Engineer: The target is bacterial large ribosomal subunit protein bL25: MAEVTLHVELRSEKGHQSAKALRKQGRLPAVFYAHGEEPVLLSVNHKELQKMLQQENNILDAVFPDGKSRKCILKEIQKNPVTDAPVHVDIMGIKMSEKIKITIPIAFRGTPIGVREGGILEHALREVEVEGLPLDIPEHLEVDISDLKIGDGITLGDLSVDQFKFVTDVHHPVAQVTLPKAARSAAVSGEEEEAEAETQDQEA

The starting binder is a nanobody, numbered sequentially along its chain: EVKLVESGGGLVQPGGSLRLSCAASGSDSIYFLMGWYRQTPGKQRDLVADIIRSGIAIYGDSVKGRFTISRDNTKNTVYLQMNSLKPEDTAVYYCYGLDLEGDDYWGQGTQVTVSS

Computed backbone of the complex, before any changes:
Amino acid sequence: MAEVTLHVELRSEKGHQSAKALRKQGRLPAVFYAHGEEPVLLSVNHKELQKMLQQENNILDAVFPDGKSRKCILKEIQKNPVTDAPVHVDIMGIKMSEKIKITIPIAFRGTPIGVREGGILEHALREVEVEGLPLDIPEHLEVDISDLKIGDGITLGDLSVDQFKFVTDVHHPVAQVTLPKAARSAAVSGEEEEAEAETQDQEA
Amino acid sequence: EVKLVESGGGLVQPGGSLRLSCAASGSDSIYFLMGWYRQTPGKQRDLVADIIRSGIAIYGDSVKGRFTISRDNTKNTVYLQMNSLKPEDTAVYYCYGLDLEGDDYWGQGTQVTVSS
Repeated sequence: MAEVTLHVELRSEKGHQSAKALRKQGRLPAVFYAHGEEPVLLSVNHKELQKMLQQENNILDAVFPDGKSRKCILKEIQKNPVTDAPVHVDIMGIKMSEKIKITIPIAFRGTPIGVREGGILEHALREVEVEGLPLDIPEHLEVDISDLKIGDGITLGDLSVDQFKFVTDVHHPVAQVTLPKAARSAAVSGEEEEAEAETQDQEA
Repeated sequence: EVKLVESGGGLVQPGGSLRLSCAASGSDSIYFLMGWYRQTPGKQRDLVADIIRSGIAIYGDSVKGRFTISRDNTKNTVYLQMNSLKPEDTAVYYCYGLDLEGDDYWGQGTQVTVSS
């Protein structure tokens, strides 16, 4: 696992520095908190954060101005809904010997048999909350969907995990393959564009 | 068009309590961070408390244990319960909000005076 670092700066309680002013300096506002500790106001380097996000790591080192580092996770990142740019970051300090709850993405593997036969794959979950020791939690949950046929689905309870557990309800569906609702009516044609045009309307 | 509207300020004796509230008026914007800052004449606006949508709160050192910030995300409203008030808490209290576009918003302020 590659080590990932994020340099942080303390923010003063005295005087308010706006989020806009921080962004002009290439920084973002952040909050740091850990179990048993009071939360702390920070700022982080915007470019460094963006680089870290591209690496898809769950665990990082937050490096404080005194040179000391803390193991942490990015608990939440608030993003501009139009530009997808980060606006604010929640950083949670962790101890490697203690269990944490963290949300990890789901990575789907394979193409379902049902999709090859004309079914539609529905991704009911894109991420899942899990609990375990930091090193026992993978960066993503891999789910093999290759064997799903039309009418099949998979829930969190169908997955075998051995070193962490799901916080999200295990009955929650993860993926399923369904039939398209609308069948082409009136006209029959062998041309691909006509078939695709008739199936674009999503059915609720 | 987004406006933050404070209420609940006033005059109170030392040891007393006040509850401030602040609501977004005329706006459907969601503030992921809301808070309270205070200012005395000739000084900067200093942190009293910030709170993020999940409920994690950050307090200034001088108010820890006496003040409690909370929020109602459905009403886009933040509250500050101020207990054990001291004369040094006398200030204008400003509501603060930070939206997902990264823009800062301020209320017009409400006066809190703690005096015998």

How does it sit?

Analyst: All structures and outcomes here are computed predictions, not measurements. The binder's framework holds a target loop: R45 and L47 form backbone hydrogen bonds with target G15, H16 and E13, while binder Y37, Y96 and W106 surround target H16. In CDR2, I56 and I58 cover target V31, Y33, P39 and L41. CDR1's F32 rests on target Q78, V87 and H88, and CDR3 reaches the target helix at A19 and R23.

Engineer: Does the binder substitution I52L reduce binding to the target?

Analyst: No, it increases predicted binding and becomes the incumbent. This CDR2 isoleucine only grazes target H88 and D90. Leucine also brushes target V31, and binder D104 gains a hydrogen bond to the backbone of target K20. Leucine's different branching may fit better, though such light contacts explain little.

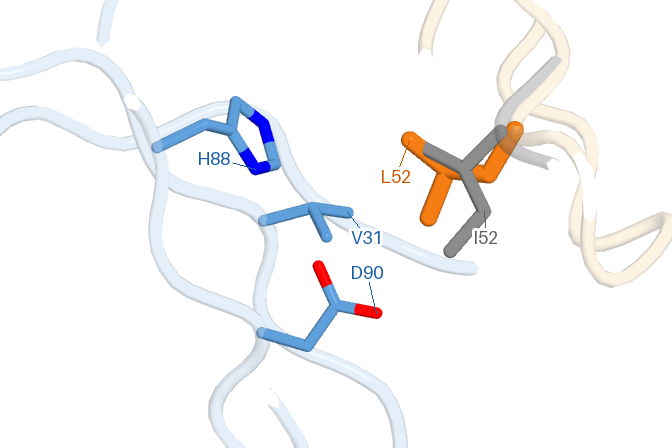
I52L beside target V31, H88 and D90, with the old side chain gray, the new one orange and target residues blue. In every panel, a dashed line is a polar contact in that particular model; the text goes by what most predictions agree on, which may be fewer bonds.

Engineer: Quick sanity check on I56P: gain, loss, or wash?

Analyst: A large predicted loss, so I56 stays. Isoleucine lies against target Y33 and P39, whereas the proline variant has no reliable modelled placement. Proline probably removes hydrophobic cover and constrains the CDR2 backbone unfavorably.

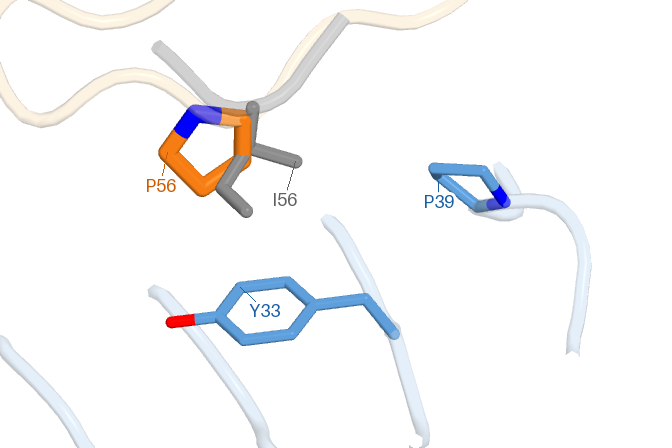
I56P with target Y33 and P39.

Engineer: True or false: F32I would cost the binder some of its binding.

Analyst: False; it is predicted to gain binding, and I32 is carried forward. Both side chains contact target Q78, V87 and H88, so a compact aliphatic group may suit that strand surface better than a ring. The gain comes even though binder D104 loses its bond to target K20.

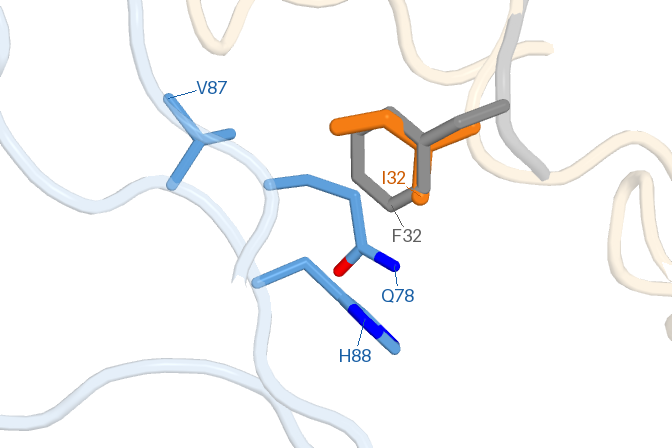
F32I with target Q78, V87 and H88.

Engineer: Is the E101D variant predicted to be the better binder here?

Analyst: No, predicted comparable, and the incumbent stands. In CDR3, glutamate skims target N80 and V87, while the shorter aspartate hydrogen-bonds to that N80. The new bond may only repay the cost of displacing water.

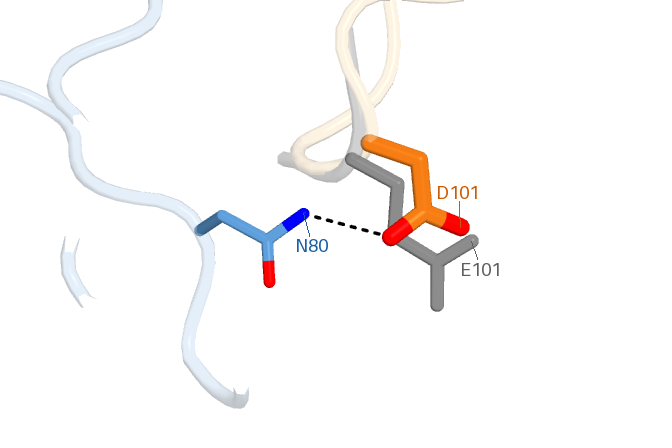
E101D with target N80.

Engineer: Does G102L retain, exceed, or fall short of the incumbent's binding?

Analyst: It falls far short in the prediction, so glycine stays. This CDR3 residue hydrogen-bonds through its backbone to target R23; with leucine, no dependable arrangement emerges. The loop may need glycine's flexibility or have little room beside the helix.

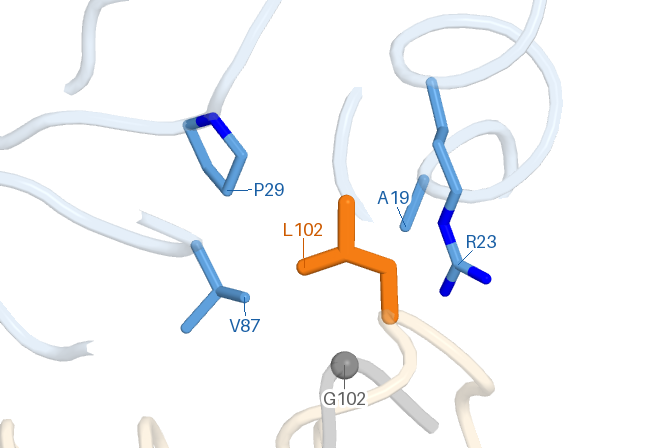
G102L with target A19, R23, P29 and V87.

Engineer: Is D99N worse at binding than the incumbent?

Analyst: No, it is predicted to be equivalent, and D99 is kept. Acid and amide alike only graze target V87 from CDR3, suggesting the charge matters little. Binder L47 and L98 gain contact with target L41 and V87 respectively, while binder D104 leaves target S18.

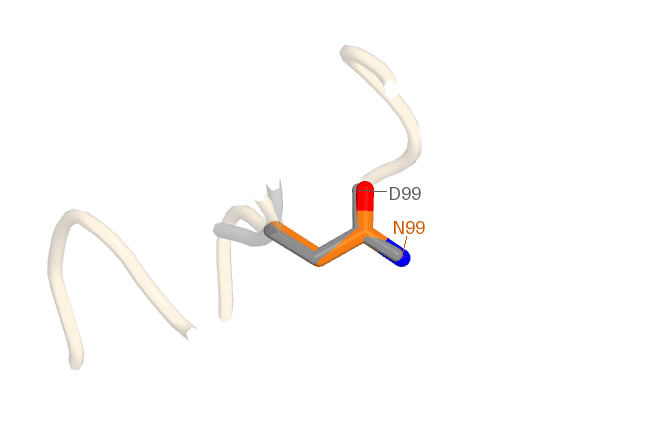
D99N, with no target residue near enough to draw.

Engineer: Does I32Y reduce binding?

Analyst: Yes, it sharply reduces predicted binding, so I32 remains. Isoleucine sits against target Q78, V87 and H88, but the tyrosine variant cannot be placed with confidence. Phenylalanine is accommodated in the starting design, so the ring alone is an unlikely cause. The added hydroxyl may crowd the site or be buried without a partner.

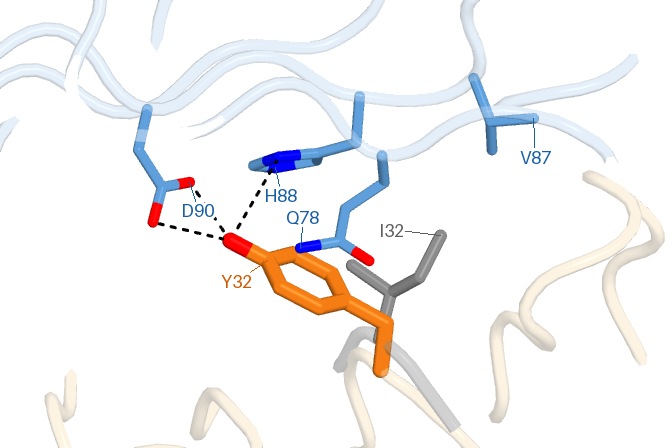
I32Y with target Q78, V87, H88 and D90.

Engineer: And D104Y: gain, loss, or wash?

Analyst: A heavy computed loss, leaving the incumbent unchanged. This CDR3 aspartate touches target S18 and hydrogen-bonds to the backbone of target A19. Tyrosine yields no trustworthy complex. A small carboxylate plausibly suits the exposed backbone amides where the helix begins, and a bulky ring would replace it poorly.

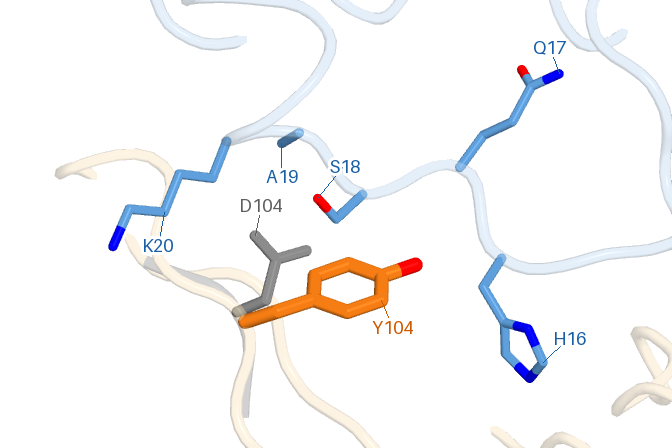
D104Y with target H16, Q17, S18, A19 and K20.

Engineer: True or false: L33V together with L100N would cost some binding.

Analyst: False; the pair gains predicted binding and joins the incumbent. In CDR1, valine brushes target H88 just as leucine does. In CDR3, L100 contacts target Q78 and P81, while asparagine keeps only P81. Binder D104 also recovers its bond to the backbone of target K20. Neither substitution is tried alone, so the credit cannot be divided.

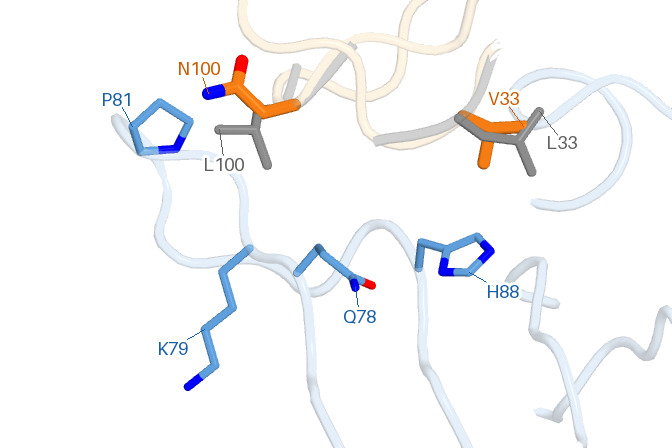
L33V and L100N with target Q78, K79, P81 and H88.

Engineer: Is the reversal L52I predicted to be the better binder?

Analyst: No, predicted comparable, so L52 stays. Both isomers now rest on target V31, and binder V33 and D61 gain packing against target H88 and E13 respectively. Leucine's earlier advantage may depend on the surrounding residues.

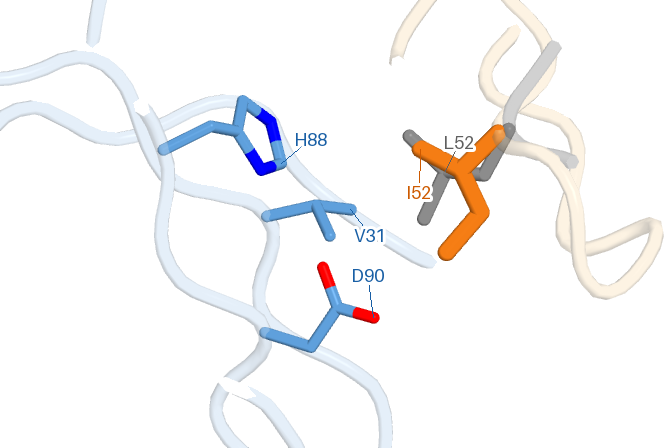
L52I with target V31, H88 and D90.

Engineer: Does I30T retain, exceed, or fall short of the incumbent's binding?

Analyst: It retains it in the prediction and is not adopted. Neither residue at this CDR1 position keeps a lasting contact with the target, which probably explains the tolerance. Binder L98 picks up target H88 without evident benefit.

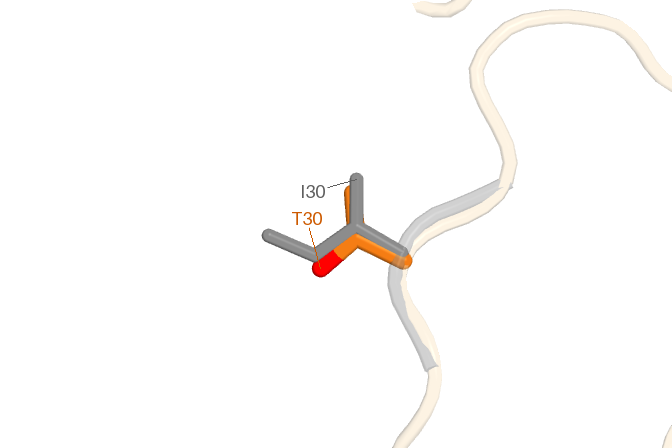
I30T, with no target residue close enough to show.

Engineer: Is N100Y with G102S worse at binding than the incumbent?

Analyst: Yes, it is predicted to be far worse, and both are dropped. Tyrosine keeps asparagine's contact with target P81. Serine presses against target A19, K20 and R23, replacing glycine's backbone bond to that arginine. The binder shifts: its Q44 and R45 lose their hold on target G15, and its Y37 moves from target H16 to Q17. The G102L trial makes serine the suspect, but this trial cannot separate the two substitutions.

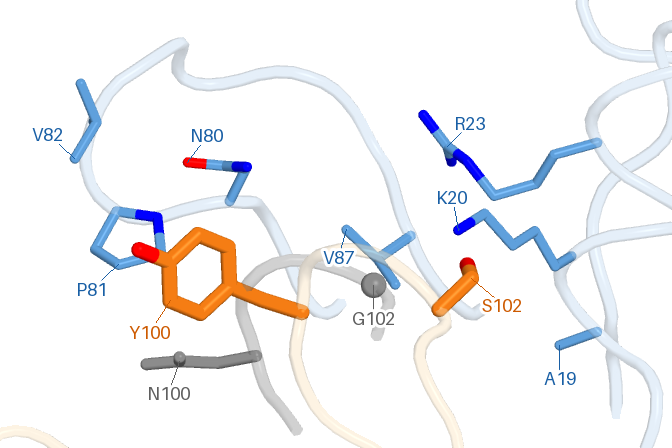
N100Y and G102S with target residues including A19, K20, R23 and P81.

Engineer: Does Y59W with D99T reduce binding?

Analyst: No, predicted binding holds, and the incumbent stays. Old and new residues alike make only glancing contact, CDR2 position 59 with target E13 and CDR3 position 99 with target V87. Binder I58 gains target V40, while binder L98 leaves target A19, and binder D46 and D104 lose bonds to the target backbone at G15 and K20. Both substituted positions appear peripheral.

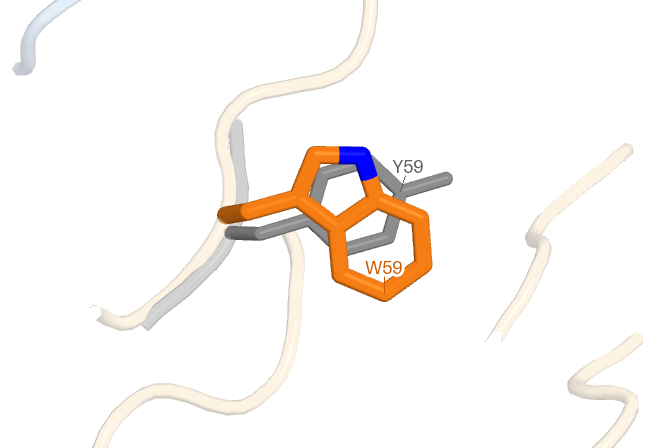
Y59W, with no target residue within drawing range.

Engineer: Quick check on L98I with D104Y: gain, loss, or wash?

Analyst: A large predicted loss, so neither is kept. In the incumbent's CDR3, L98 contacts target A19, while D104 rests on target S18 and A19 and bonds to the target backbone at A19 and K20. The variant has no convincing placement. D104Y is already damaging alone and could account for this, leaving the effect of L98I unknown.

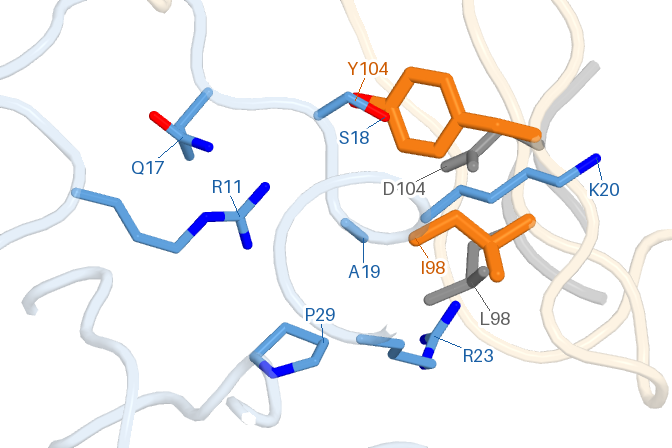
L98I and D104Y with target residues including S18, A19, K20 and R23.

Engineer: True or false: Y96F would cost some binding.

Analyst: True, much predicted binding is lost, and Y96 stays. At the base of CDR3, phenylalanine still contacts target H16 and adds target Q17, but its neighbors rearrange. Binder Y37 trades packing on target H16 for a bond to its backbone, and binder Q44 and R45 lose their contacts with target G15. The hydroxyl may help organize this region, although the contacts do not show how.

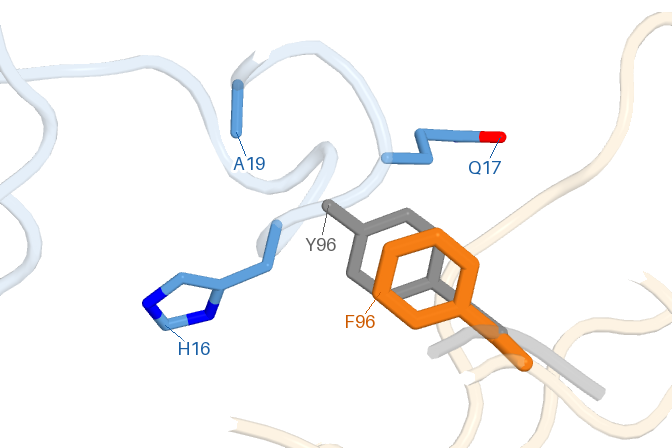
Y96F with target H16, Q17 and A19.

Engineer: Which design comes out best overall?

Analyst: The one carrying F32I, L33V, I52L and L100N. It has a confidently modelled interface and is predicted to bind far better than the start: EVKLVESGGGLVQPGGSLRLSCAASGSDSIYIVMGWYRQTPGKQRDLVADILRSGIAIYGDSVKGRFTISRDNTKNTVYLQMNSLKPEDTAVYYCYGLDNEGDDYWGQGTQVTVSS

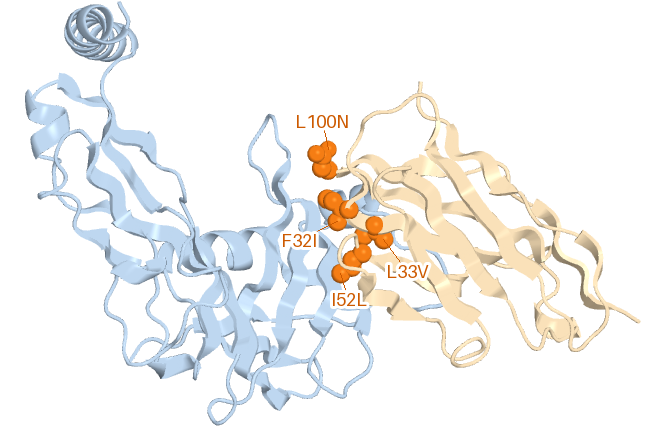
The whole final complex, with the target pale blue, the binder pale orange and the side chains that differ from the start as orange spheres.

Engineer: What does this target want from a binder?

Analyst: The predictions favor aliphatic side chains over the target's strands: isoleucine at binder position 32, leucine or isoleucine at 52, and I56 alongside the unvaried I58. Against the target's E13 to H16 loop, they favor keeping the backbone pairing of binder R45 and L47 and the aromatic cluster of binder Y37, Y96 and W106, including Y96's hydroxyl. At the target helix, they favor binder G102 and D104, both small and able to hydrogen-bond there. Binder V33 and N100 are favored as a pair, while positions 30, 59, 99 and 101 tolerate the substitutions tried. The predictions argue against proline at binder position 56, tyrosine at 32 or 104, phenylalanine at 96 and added bulk at 102.